Substitutions in a minibinder against an Actinomycetes CBS domain-containing protein

The target is a CBS domain-containing protein from Actinomycetes.

Target sequence: MRARDILSRPVVTVRRDTALTDAVALLTGHGFAALPVVDERERVVGILSESDAMAAIESGREAGIVEVAMSTPVSVVEPTTEVPEMVKVMLDHHRRSVPVVEAGVLVGIVARRDLLRALARDEQALEARVYSLLEDYSGSHRQWDVEVVDSNVTIRGICADEAEQRVLAAITRTIPGVGEVRVVDTAAIPSDQ

Starting binder sequence: MRFTRRMVEEKQRENQAALREYREARRSGEDPEAVAREIEELSAYIQLAQAALADGGWEDDDQ

Predicted structure:
């Protein structure tokens, strides 16, 4: 999954000389985490976060312009950047959003919230692939319970033997994006009443 | 070791065919253990290849 798959556009932007009060109205009115600051050529020259705006207001600078409150330099990603790398950029630079730039021009923005929703959809997609595998194998997925947490898969059901547990675990590990796999034979687990 | 995405896809197809063989052996009462070992070996290969591709892209010499 890449930045082009989850980015938001058109991107609402501001200029260095935009009134800070106008930028705050955009942040609060739309619920944006940040606004890219662009020049006349649509190049990213900074970013204005909610935290940046709050700091400027607290210091008595609310009557100023975006340039005095914005953060620079700003880390950007490309449309082909993978989700794990975008997460790293956000953590390393303490940011809740990252602009997406292609050939020097702003093409979108990815917010932390967008990444979290994309990751949740990825776990659902992994779960669906595991259920599809089990349905193909046993003729019905209803005898299996599948849980995916942080790309780790737990398969619960009645297994014929340990060899079946090993086979199902091994083949499930080959699904792209799957981490660890456990197969739990529920016939061996006492009923919890 | 040098891995390509195509090599992984080919091994995935072999592994899916082996899984069907495993199911058929169990249904017919044949001993499926040789096919089970094949699946485990193919799966270990695929995991190694996927890890190598994620770390550096093994499709060419340029790192």
């Amino acid at each position: 999954m890449r930045a082009r798959d989850i980015l938001s556009r058109p991107v609402v932007t501001v200029r260095r000389d935009t009134a800070l009060t106008d930028a705050v109205a955009l942040l609060t009115g739309h619920g944006f985490a940040a606004l890219p600051v662009v020049d006349e050529r649509e190049r990213v020259v900074g970013i204005l976060s909610e935290s940046d705006a709050m700091a400027a207001i607290e210091s008595g600078r609310e009557a100023g312009i975006v340039e005095v409150a914005m953060s620079t330099p700003v880390s950007v990603v490309e449309p082909t950047t993978e989700v794990p790398e975008m997460v790293k950029v956000m953590l390393d630079h303490h940011r809740r959003s990252v602009p997406v730039v292609e050939a020097g021009v702003l093409v979108g923005i990815v917010a932390r919230r967008d990444l979290l929703r994309a990751l949740a959809r990825d776990e659902q997609a992994l779960e669906a692939r595991v259920y599809s595998l089990l349905e193909d194998y046993s003729g019905s997925h209803r005898q299996w319970d599948v849980e995916v947490v942080d790309s780790n898969v737990t398969i619960r059901g009645i297994c014929a033997d340990e060899a079946e547990q090993r086979v199902l675990a091994a083949i499930t590990r080959t699904i792209p994006g799957v981490g660890e796999v456990r197969v739990v034979d529920t016939a061996a687990i006492p009923s919890d009443q | 070791m040098r891995f390509t995405r195509r090599m992984v896809e080919e091994k995935q197809r072999e592994n899916q065919a082996a899984l069907r063989e495993y199911r058929e052996a169990r249904r017919s009462g044949e001993d499926p253990e040789a096919v089970a070992r094949e699946i485990e070996e193919l799966s270990a290969y695929i995991q190694l290849a996927q890890a190598a591709l994620a770390d550096g892209g093994w499709e060419d010499d340029d790192q």

All structures and outcomes described here are computed predictions, and none has been measured.

1. The starting binder is the first template, meaning the best design so far, against which each mutant is compared. Ser43Gly, in binder helix 2, removes a side chain that rests on target Ala170 and hydrogen-bonds to its backbone. Predicted affinity decreases sharply, and the template stays. The mutant cannot be placed reliably on the target. Glycine lacks the hydroxyl and tends to loosen helices, which may be more than the starting interface can absorb.

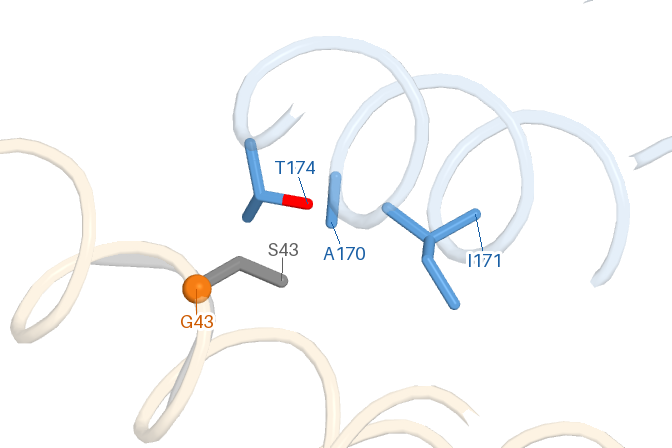
Ser43Gly beside target Ala170, Ile171 and Thr174, with the old side chain in gray, the new residue in orange and target residues in blue. Dashes in these pictures mark polar contacts in a single prediction; the text goes by what most predictions agree on, which may be fewer bonds.

2. Gln50Asn shortens a helix 2 amide that hydrogen-bonds to the backbone of target Thr174. This mutant is predicted to bind far worse and is set aside. No dependable binding mode emerges, so contacts cannot explain the loss. Asparagine keeps the amide chemistry, but its shorter reach may matter in this particular template.

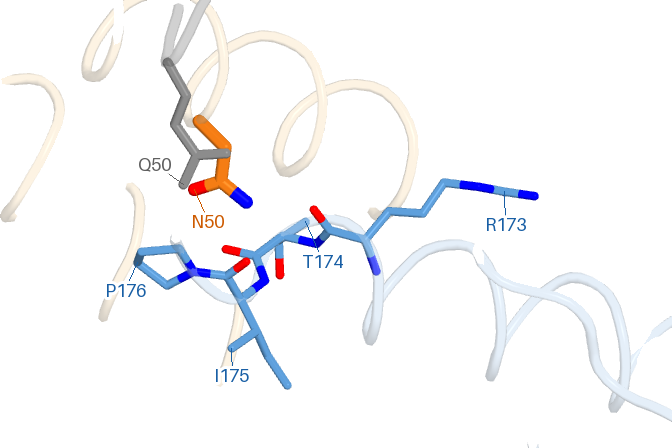
Gln50Asn, laid onto the earlier design's pose, with target Arg173, Thr174, Ile175 and Pro176.

3. Ile39Asn replaces a helix 2 residue that lies against target Val167. The substitution is predicted to be very harmful and is not kept. The binder's position becomes uncertain, plausibly because a polar amide is a poor partner for valine and is costly to remove from water.

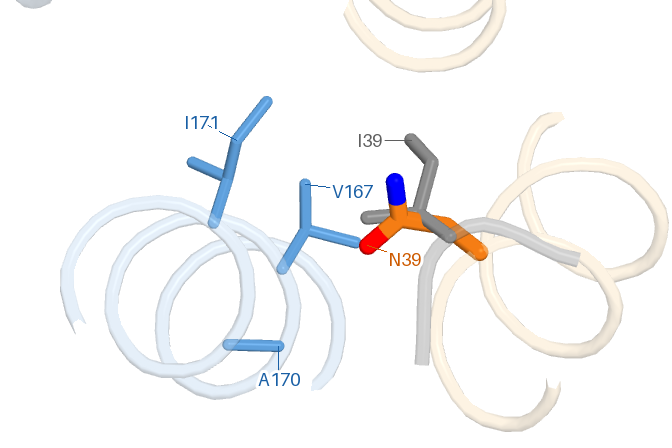
Ile39Asn, laid onto the earlier design's pose, with target Val167, Ala170 and Ile171.

4. Arg26Glu + Glu40Arg + Gln47Ala reverses two charges and removes an amide. In the template, Arg26 of helix 1 forms a salt bridge with target Asp161, while in helix 2 Glu40 pairs with target Arg166 and Gln47 leans on target Arg173. Predicted affinity decreases, leaving the template unchanged. The binder docks differently: Glu26 has no lasting partner, Arg40 grazes target Pro84 and Ala47 grazes target Leu91. Both reversals would bring like charges together at the original site, a likely cost, although the three effects cannot be separated.

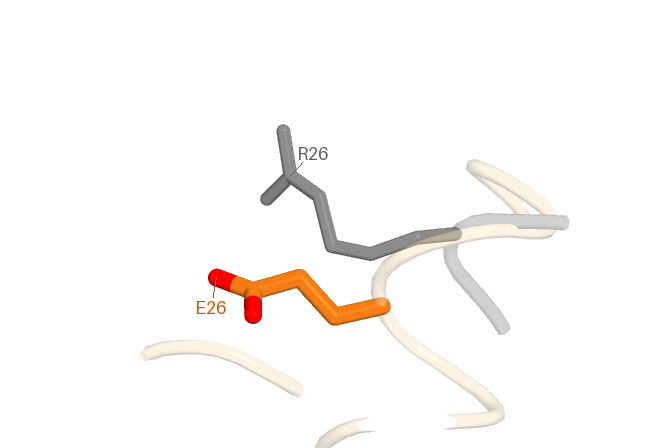
Arg26Glu, with the old binder laid onto the new pose and no target residue near enough to draw.

5. Gln12His alters a helix 1 residue that hydrogen-bonds to both the backbone and the side chain of target Thr174. The result is a large decrease in predicted affinity, and Gln12 is retained. The binder adopts another pose, in which His12 makes no persistent contact. The rigid ring may be unable to reach the threonine as a longer, flexible side chain can.

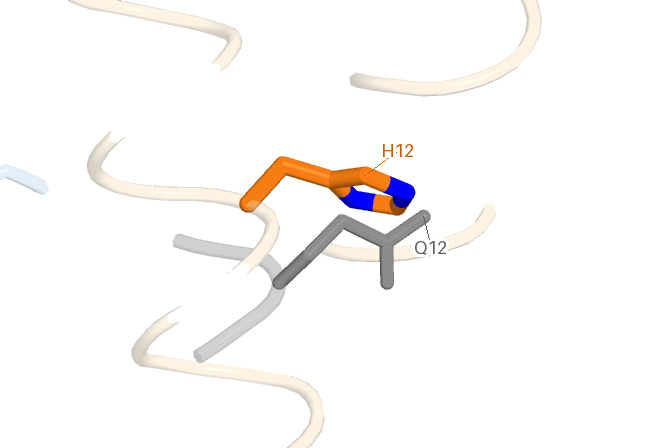
Gln12His, with the old binder laid onto the new pose and no target residue within drawing range.

6. Gln16His + Arg26Glu + Gln50Glu spans both helices. Binder Gln16 brushes target Leu133 and Ile171, Arg26 pairs with target Asp161, and Gln50 bonds to the backbone of target Thr174. The mutant is predicted to bind much worse and is discarded. Its pose changes, and none of the new residues holds a target contact. Added negative charge near target Asp161 could contribute, but no single substitution can be blamed.

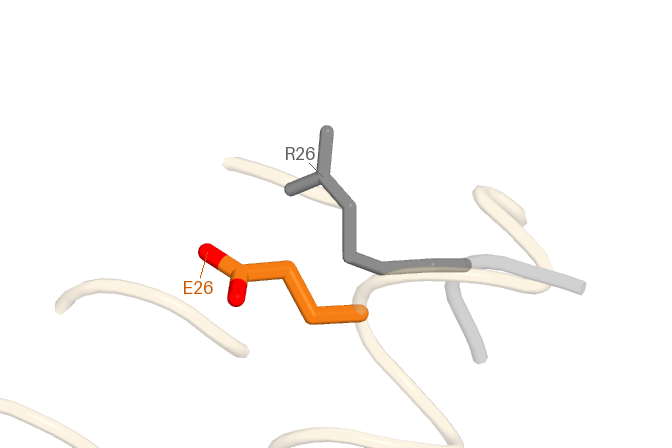
Arg26Glu in this mutant, with the old binder laid onto the new pose and no target residue close enough to show.

7. Ala36Val enlarges a helix 2 residue that only just reaches target Val167. Predicted affinity increases, and this mutant becomes the template. Val36 nestles against target Arg166 and Val167, suggesting that its extra methyl groups fill space that alanine leaves open. Elsewhere, binder Gln47 gains hydrogen bonds to the backbone of target Val178 and Gly179. The predicted gain comes even though binder Arg37 approaches the like-charged target Arg166, Gln12 loses its bonds to target Thr174, and Asn15 leaves target Ile171.

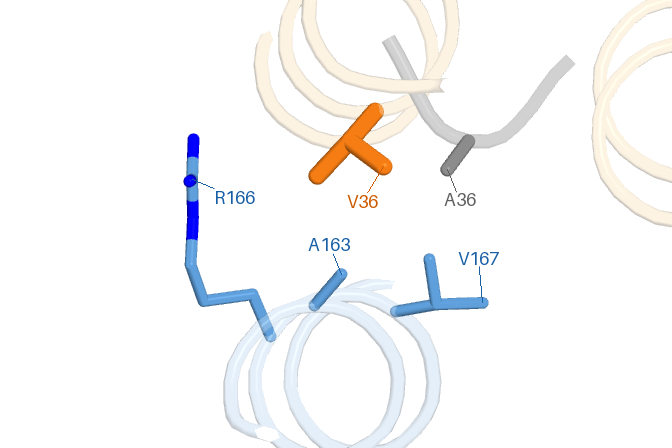
Ala36Val with target Ala163, Arg166 and Val167.

8. Ala51Arg puts a long, charged side chain at a helix 2 position with no regular target partner. Predicted affinity is essentially unchanged, so the template keeps alanine. Arg51 skims target Val178 and Gly179, probably too lightly to matter.

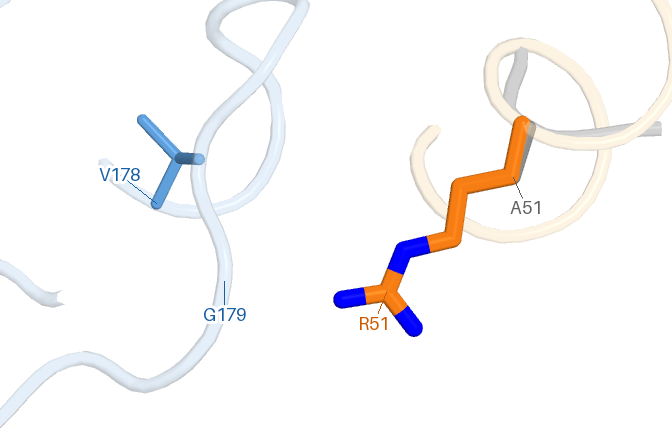
Ala51Arg with target Val178 and Gly179.

9. Arg23Leu + Gln50Asn + Gly57Asp changes helix 1, helix 2 and a loop, respectively. Binder Arg23 lies on target Tyr137 and hydrogen-bonds to the backbone of target Asp136 and Tyr137, Gln50 bonds to the backbone of target Thr174, and Gly57 has no stable contact. The mutant is predicted to bind better, and all three substitutions enter the template. Leu23 keeps the packing on target Tyr137, Asn50 keeps the backbone bond and also meets target Pro176, and Asp57 remains free. Binder Arg26 trades its bridge to target Asp161 for a hydrogen bond to target Tyr137 and comes near the like-charged target Arg142. Leucine plausibly suits the aromatic ring, but its contribution is not isolated. Gln50Asn alone is predicted to be very harmful in mutant 2, so its effect appears to depend on the surrounding sequence.

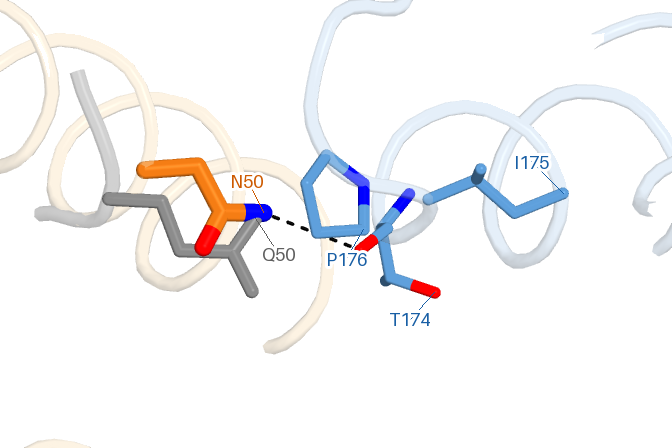
Gln50Asn, with the old binder laid onto the new pose, beside target Thr174, Ile175 and Pro176.

10. Gln12Arg + Ser43Gly + Ala51Arg replaces two residues that lack steady contacts in this template, along with the serine bonded to target Ala170. The combination is predicted to be harmless but offers no gain and is not adopted. Arg12 hydrogen-bonds to the backbone of target Thr174, Gly43 lightly meets target Ala170, Arg173 and Thr174, and Arg51 finds no partner. Binder Tyr22 loses its packing on target Tyr137. The contrast with mutant 1 suggests that either the newer template or the accompanying substitutions make up for the missing serine.

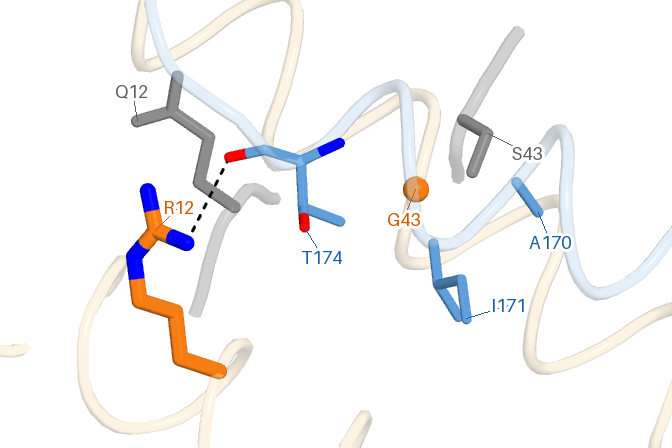
Ser43Gly and Gln12Arg with target Ala170, Ile171 and Thr174.

11. In Arg26Lys + Leu53Arg + Asp55Pro, the replaced Arg26 hydrogen-bonds to target Tyr137, pairs with target Glu164 and sits near target Arg142. Binder Leu53 and Asp55, late in helix 2, have no consistent contacts. Predicted affinity stays about level, and the template stands. Lys26 preserves both the hydrogen bond and the salt bridge, while Arg53 and Pro55 do not engage the target. Either positive side chain apparently serves at position 26.

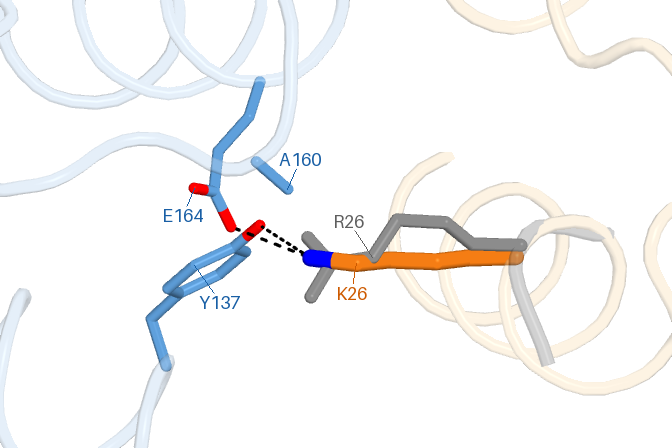
Arg26Lys, with the old binder laid onto the new pose, beside target Tyr137, Ala160 and Glu164.

12. Gln12Arg alone replaces the helix 1 glutamine that no longer holds the target. The mutant is predicted to bind about as well as the template and is not carried forward. Arg12 again bonds to the backbone of target Thr174. The cost of ordering and desolvating a long, charged side chain may cancel what this bond provides.

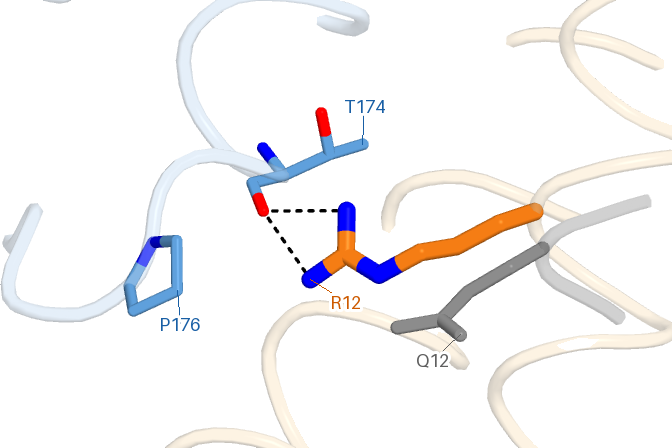
Gln12Arg with target Thr174 and Pro176.

13. Leu23Trp + Glu33Gln + Ser43Thr alters the leucine on target Tyr137, a helix 2 glutamate paired with target Arg166, and the serine bonded to target Ala170. Together these are predicted to be harmful, and none is kept. Trp23 still lies on target Tyr137, Gln33 reduces the salt bridge to a hydrogen bond, and Thr43 presses on target Ala170 and Thr174 without the backbone bond. Binder Ile39 loses its contact with target Val167, and Tyr22 takes over the hydrogen bond to target Tyr137 as Arg26 returns to target Asp161. Weaker charge pairing and crowding are plausible causes, though their shares are unknown.

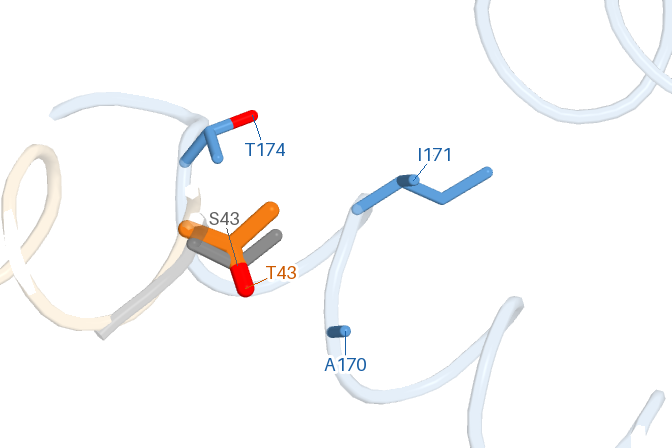
Ser43Thr, with the old binder laid onto the new pose, beside target Ala170, Ile171 and Thr174.

14. Ala51Arg is made alone on the present template, where the alanine still lacks a partner. It is predicted to be neutral, and the template is retained. Arg51 again brushes target Val178 and Gly179, while binder Ala54 meets target Arg117 and hydrogen-bonds to it through its own backbone. These peripheral contacts seem to add little.

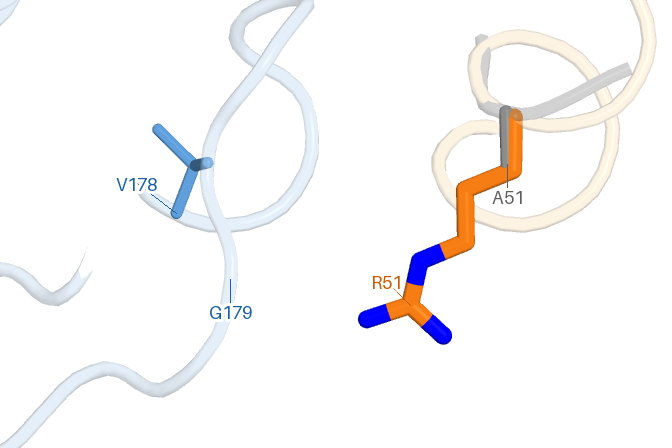
Ala51Arg, with the old binder laid onto the new pose, beside target Val178 and Gly179.

15. Thr4Ser removes a methyl group from a binder loop residue with no sustained target contact. Predicted affinity hardly moves, and threonine stays. Ser4 is equally unengaged, which probably explains the result.

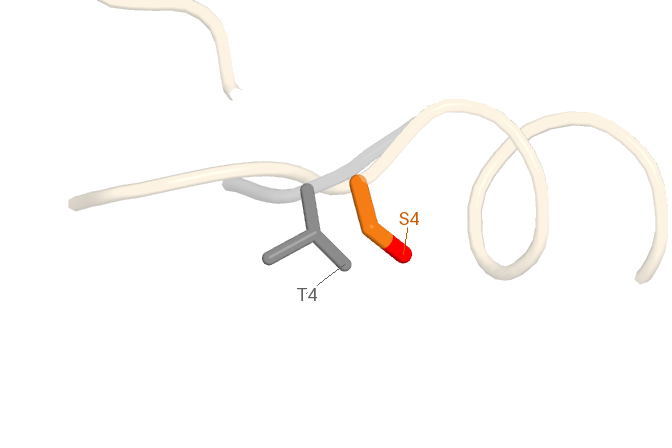
Thr4Ser, with no target residue near enough to draw.

The best design overall is mutant 9, which carries Arg23Leu + Ala36Val + Gln50Asn + Gly57Asp. It is predicted to bind far better than the starting binder, and its interface is modelled with confidence.

Final binder sequence: MRFTRRMVEEKQRENQAALREYLEARRSGEDPEAVVREIEELSAYIQLANAALADGDWEDDDQ

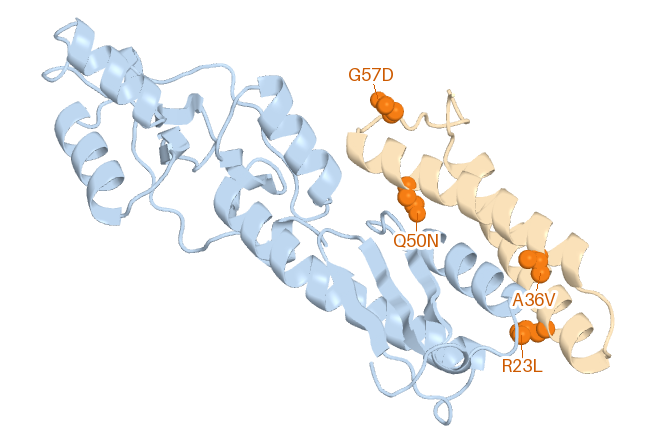
The whole final complex, with the target in pale blue, the binder in pale orange and side chains that differ from the start as orange spheres.

The predictions favor a nonpolar binder surface over target Tyr137, Val167 and Ile171, supplied by Leu19, Tyr22 and Leu23 in helix 1 and Val36 and Ile39 in helix 2. Single substitutions give the clearest support for valine over alanine at position 36 and isoleucine over asparagine at 39. Beside this patch, the predictions favor complementary charges: binder glutamates at 33 and 40 for target Arg166, and arginine or lysine at 26 for target Glu164 and Tyr137.

Further along helix 2, binder Ile46 covers target Thr174, and neutral polar side chains bond to the target backbone: Ser43 to target Ala170, Gln47 to target Val178 and Gly179, and Asn50 to target Thr174. Glycine at binder position 43 and asparagine at 50 depend on context, and each is predicted to be very harmful alone in the starting design.

The predictions argue against a polar residue at binder position 39 and, at least in the starting design, histidine at 12. Combined mutants argue less directly against reversing or removing the paired charges and against extra bulk at 23 and 43. Arginine at 12 or 51, and the substitutions tried at 4, 53 and 55, bring no predicted benefit.